# Redesigning a nanobody against SoxY

The target is the thiosulfate oxidation carrier protein SoxY from an unclassified Bradyrhizobium.

Target sequence: MDLVKQLTGKTPTASDRLHLVMPRSFPNGYTVPLTLAIDSPMTEADHVRHVSVLAPRNPLIEVATFHFLPQRSEPRVSTRIRLAEPQYVLAMAEMNDGTLLMTETWVEVATNGCK

Starting nanobody: QVQLQESGGGLVQAGGSLTLSCAVSGLISRINAMGWFRQAPGKEREFVAAIRLEFGILYYTDSVKGRFTISRDNAKNTVFLQMNSLKPEDTAVYYCAALRPRPGSSVRNRDEYDYWGQGTQVTVSS

Here is the predicted structure of the unmutated complex.
């Protein structure tokens, strides 16, 4: 199943411009740290519009969406999310020109995470 | 118990195009990613492109970005590599490979792949 294509109508390519930093292993799935950063000057000509975080093994796959405004927002988020089980966490950024950036990272967590 | 069979290799002039195919049979439900690797004479087998099947994410080595496209046809259990704007440096034996799910596996790392095809020769003349 092409989850991202089903959600967006696009086939995503992995990108070095989108950074998803999470611990390789965390003792529980309730409050796993997450940092997102996008390489962008955040001008009207070049900015990120939003970033979605997906956890395909969670009951609710779309965990969060963060919106950014050019010249007002830093292209960076630090937060915590719930992971139901060990999985690849996906980050997906839409740039102002419609380009879809994607990255993934593996996170080990205890198996009785969020519901 | 997964079998991979490449096809579509051949001789092509620089600037030309080829489409490689990889037919997949056997225990297909146990494949998490499909990749293309290549090996030029005297060099190590190197990563070219991959698709993580669960999520549909595409990966490319830098030297082929914008020229090569990996895709798949779920109905036919086939993975493709469309190669455009071919250069003599693309000359190699191209291998299709399949990766079973493993925690933290990298689609770019040839040592992570469990199943390999026999390879198909691509030769790009100047």

Every structure and outcome here is a computational prediction, and none comes from an experiment.

## Trial 1: E54Y

What happens when an aromatic ring replaces a charge in CDR2? The binder's E54 (numbering is sequential along each chain) forms a salt bridge with the target's R57.

With tyrosine there, the modelled interaction gets weaker, and the starting design remains the incumbent. The variant has no reliable placement on SoxY, but losing the charge pair is a plausible cost.

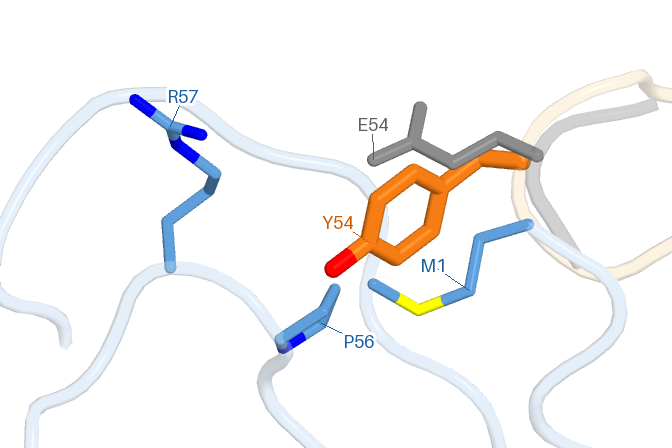
E54Y, with the old side chain in gray, the new one in orange, and target residues M1, P56 and R57 in blue. Each close-up shows one of several predicted models, with close polar atoms joined by dashes; the discussion ignores those that don't recur across predictions.

## Trial 2: I57M/P103L

How do two hydrophobic swaps fare together? The binder's I57, in CDR2, rests against the target's A14, M102 and E104, while its P103, in CDR3, touches the target's W106.

The pair strengthens the modelled interaction and becomes the incumbent. M57 keeps the old contacts and adds the target's P12, T13 and T103, and L103 stays against W106. The binder's F55 gains the target's E104, and its E54 trades the salt bridge for contact with the target's Y88. Long, flexible methionine may better fill the space between SoxY's loop and strand, though neither substitution is tested alone.

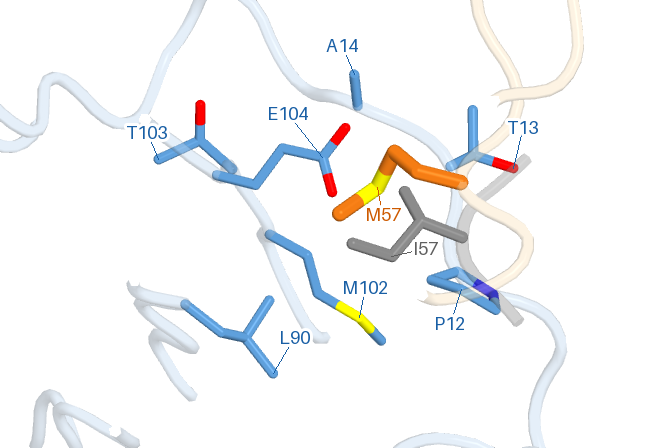
I57M among target residues P12, T13, A14, L90, M102, T103 and E104.

## Trial 3: M57I/L103E

What if isoleucine returns and CDR3 takes an acid? The binder's M57 spans the target's P12 to A14 and M102 to E104, and its L103 leans on the target's W106.

The modelled interaction gets much weaker, so both substitutions are dropped. I57 reaches only the target's P12, A14 and E104, and the binder's F55 loses its contact with E104. E103 still meets W106, but a carboxylate is probably a poorer partner for that ring than leucine. Either change could be responsible.

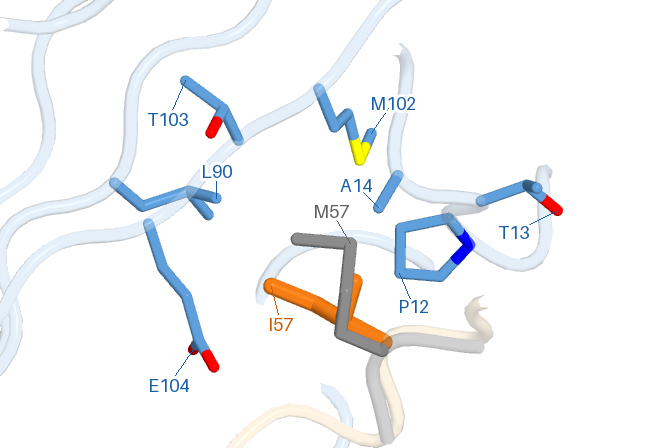
M57I with target residues P12 to A14, L90 and M102 to E104.

## Trial 4: E54Y/G104D

What does tyrosine at 54 do alongside a CDR3 substitution? The binder's E54 now lies against the target's Y88, and its G104 only grazes the target's R24, Y88 and W106.

This time the modelled interaction gets stronger, and both changes are carried forward. Y54 contacts the target's M1, P56 and Y88, with a backbone hydrogen bond to M1, which the binder's F55 now touches too. D104 settles against the target's R24, a sensible neighbor for an acid. Unlike in trial 1, E54 has no salt bridge left to lose, which may explain the difference, but so may D104.

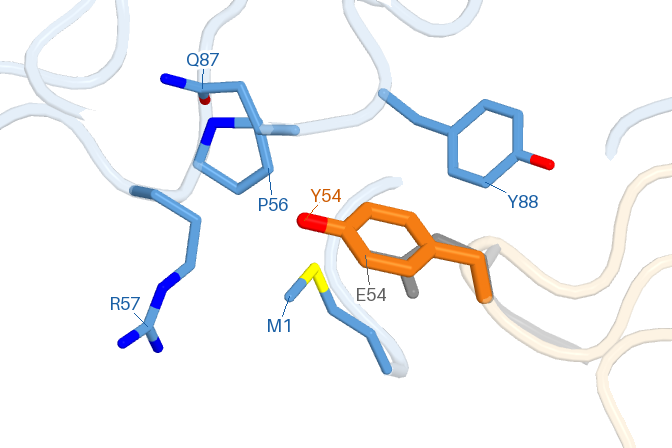
E54Y beside target residues M1, P56, R57, Q87 and Y88.

## Trial 5: F55H/Y59W

Are the aromatic rings of CDR2 interchangeable with others? The binder's F55 nestles among the target's M1, P56, Y88, L90 and E104. Its Y59 touches the target's A14 and hydrogen-bonds to E104.

The incumbent stays, as the modelled interaction weakens sharply and no dependable pose emerges. Histidine is probably too polar for the largely hydrophobic patch, and tryptophan lacks tyrosine's hydroxyl, though their effects cannot be separated.

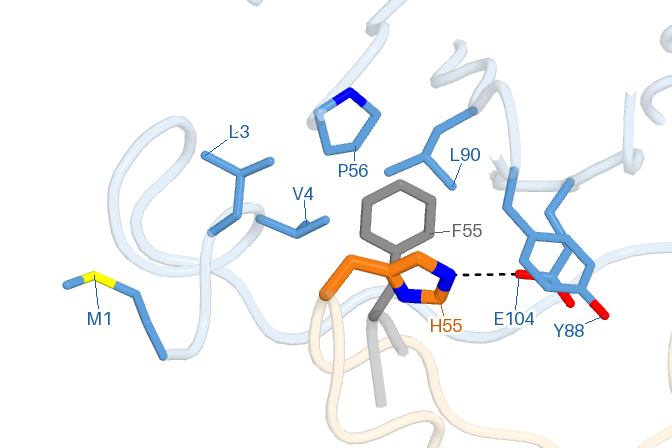
F55H with target residues including P56, Y88, L90 and E104.

## Trial 6: E112D

Does shortening an acid by one carbon matter? The binder's E112, in CDR3, has no lasting contact with SoxY.

The modelled interaction becomes far weaker, with no clear docking, and E112 is kept. The contacts do not explain this, although an effect on the loop's shape is possible.

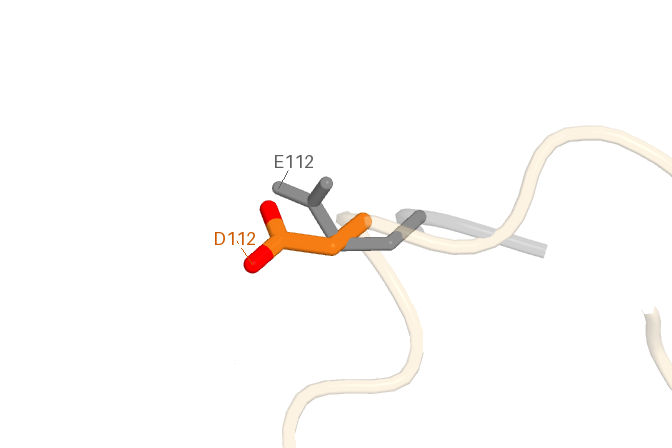
E112D, with no target residue near enough to draw.

## Trial 7: N32L/F55K

What comes of making one site greasy and another charged? The binder's N32, in CDR1, hydrogen-bonds to the target's Y88, and its F55 occupies the patch around the target's P56, Y88 and L90.

The result is a much weaker modelled interaction and an uncertain pose, so neither is kept. Leucine's side chain cannot hydrogen-bond, and lysine brings a charge to a mostly nonpolar surface. As in trial 5, replacing F55 is a suspect, but it is not isolated.

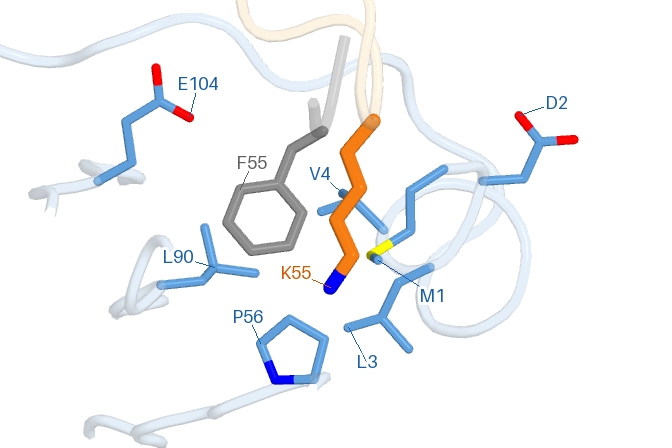
F55K laid onto the earlier design's pose, near target residues including V4, P56, L90 and E104.

## Trial 8: Y54G/M57A

How does CDR2 respond to smaller residues? The binder's Y54 touches the target's M1, P56 and Y88, and its M57 links the target's P12 to A14 with M102 to E104.

The modelled interaction weakens greatly, leaving the incumbent in place. The variant cannot be positioned with confidence, probably because glycine and alanine together give up so much packing surface.

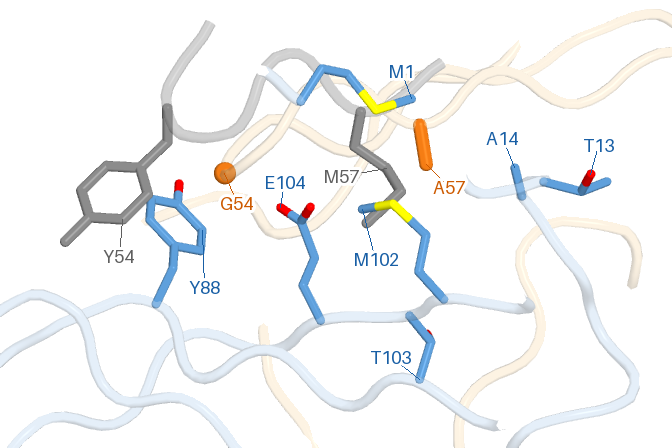
M57A and Y54G with target residues including T13, A14, Y88 and M102 to E104.

## Trial 9: L58Y

What does a ring do beside SoxY's loop? The binder's L58, in CDR2, lies against the target's T11 and T13 and makes backbone hydrogen bonds with P12 and A14.

Tyrosine leaves the modelled interaction far weaker and is discarded. No trustworthy pose remains, but the bulkier ring may disturb the close approach that backbone pairing requires.

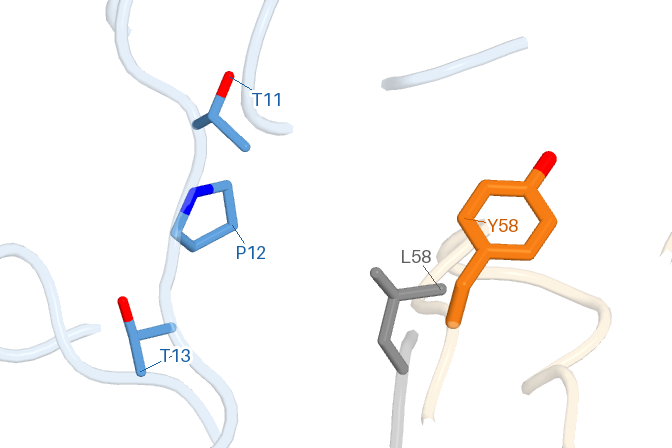
L58Y next to target residues T11, P12 and T13.

## Trial 10: S105L

What happens when a small polar residue in CDR3 turns hydrophobic? The binder's S105 only brushes the target's Y88 at this stage.

The modelled interaction gets stronger, making this the incumbent. L105 has no steady contact with SoxY, but the binder's L103 gains a backbone hydrogen bond to the target's Y88. Meanwhile, L103 loses a contact with the target's E108, and the binder's Y54 loses its bond to the target's M1. The benefit seems indirect, perhaps through a reseating of CDR3.

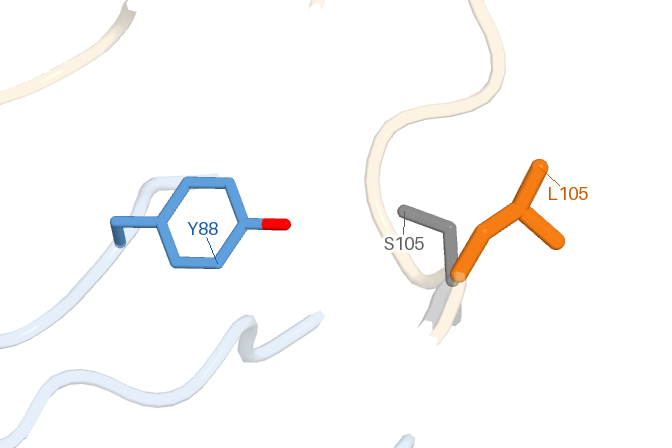
S105L near the target's Y88.

## Trial 11: I28T/P101G

Do two loop positions off the interface count? Neither the binder's I28, in CDR1, nor its P101, in CDR3, consistently touches SoxY.

The modelled interaction is about the same, and the incumbent stands. The new residues also stay clear of the target, which fits the outcome, although the binder's Y54 regains its backbone bond to the target's M1.

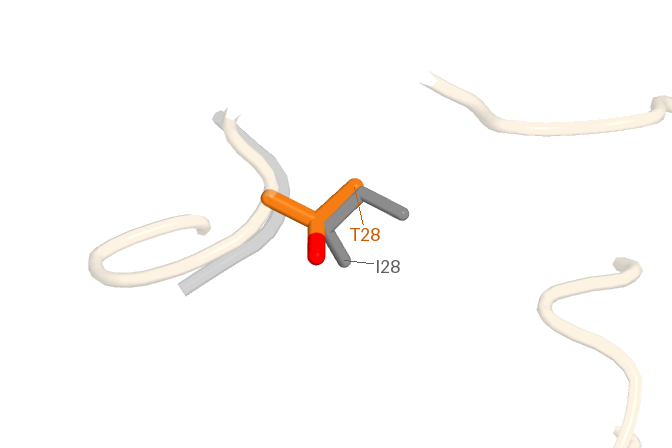
I28T, with no target residue close enough to show.

## Trial 12: R52G/G56L

What follows from moving bulk within CDR2? The binder's R52 forms a salt bridge with the target's E104 and both contacts and hydrogen-bonds to Y88. Its G56 just skims the target's T11 and P12.

The modelled interaction gets much weaker, without a convincing pose, and the pair is set aside. Glycine removes all of arginine's side-chain contacts, while leucine may crowd the target's loop or strain the binder's turn.

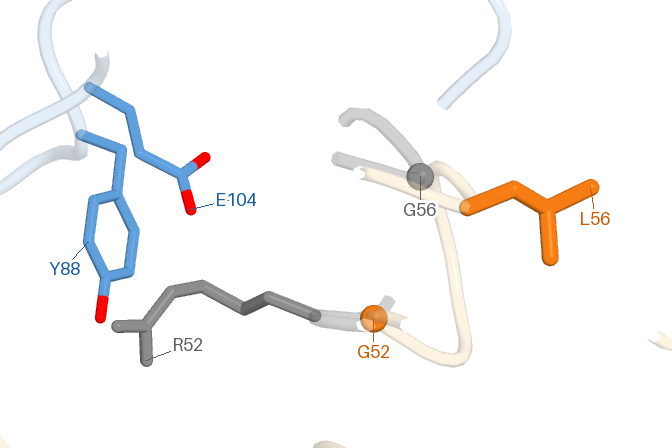
R52G and G56L laid onto the earlier design's pose, with target residues Y88 and E104.

## Trial 13: S106Q

What does a longer polar side chain do in CDR3? The binder's S106 makes no persistent contact with SoxY.

Glutamine weakens the modelled interaction greatly, so serine stays. Q106 makes no persistent contact either, leaving the drop unexplained.

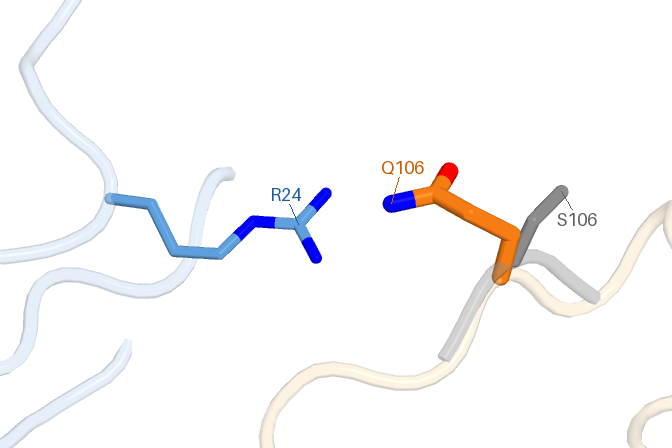
S106Q with the target's R24.

## Trial 14: S106Q/D114N

How does that glutamine behave with a nearby charge removed? Like S106, the binder's D114 is in CDR3 and has no stable target contact.

Again the modelled interaction is far weaker, now with no reliable pose, and the incumbent holds. S106Q is costly alone, so D114N evidently fails to rescue it, but its own effect is unknown.

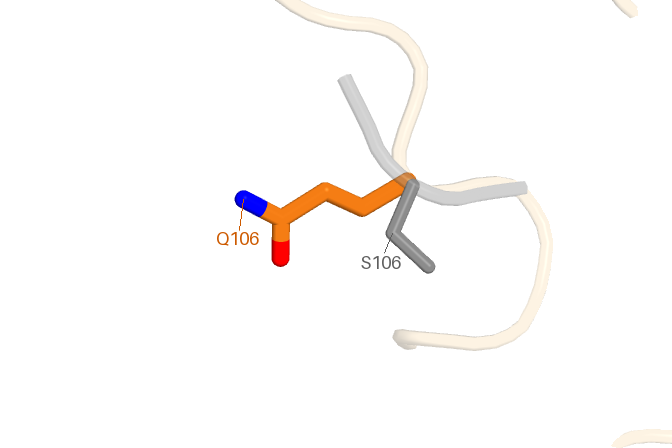
S106Q laid onto the earlier design's pose, with no target residue in drawing range.

## Trial 15: Y54G/D104N

What if a ring is removed and an acid neutralized? In the incumbent, the binder's Y54 contacts the target's P56 and Y88, and its D104 now rests on the target's W106.

A large weakening of the modelled interaction follows, with no settled pose, and neither substitution is kept. Lost tyrosine packing would fit both this and trial 8, though each includes a second change.

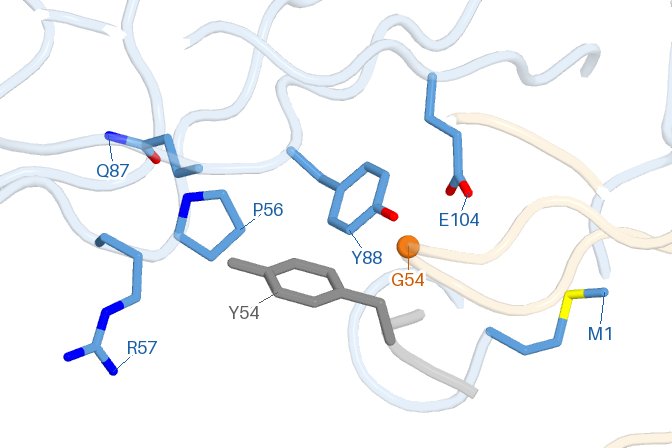
Y54G with target residues including P56, R57, Y88 and E104.

## The final design

The best design comes from trial 10 and carries E54Y/I57M/P103L/G104D/S105L. Its modelled interaction is far stronger than the starting design's, and its interface is predicted with confidence.

Final sequence: QVQLQESGGGLVQAGGSLTLSCAVSGLISRINAMGWFRQAPGKEREFVAAIRLYFGMLYYTDSVKGRFTISRDNAKNTVFLQMNSLKPEDTAVYYCAALRPRLDLSVRNRDEYDYWGQGTQVTVSS

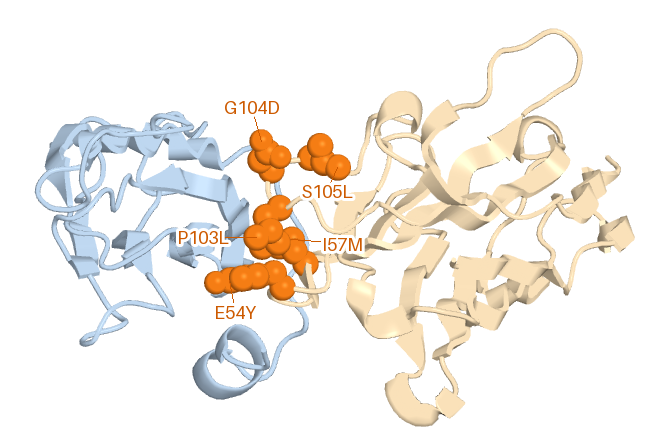
The final complex, with the target in pale blue, the binder in pale orange and the side chains that differ from the start as orange spheres.

## What SoxY wants from a binder

The predictions favor an interface led by CDR2. The binder's R52 and Y59 supply a positive charge and a hydrogen-bonding ring for the target's E104. Aromatic Y54 and F55 cover the target's P56 and Y88, with F55 extending to V4 and L90. Long, nonpolar M57 bridges the target's loop and strand, while L58 pairs with that loop's backbone. In the framework, Y60 touches the target's T13 and K65 forms a salt bridge with the target's D16, although the binder's D62 puts a like charge close by.

In CDR3, the predictions favor L103 and D104 against the target's W106, with leucine at 105 apparently helping indirectly.

They disfavor tyrosine at binder position 58, and tyrosine at 54 in the starting design, where glutamate holds a salt bridge. Variants that shrink 52, 54 or 57, make 55 polar or put an acid at 103 also fare poorly, though only paired changes test these. Even CDR3 residues without target contacts deserve caution, since E112D and S106Q each greatly weaken the modelled interaction.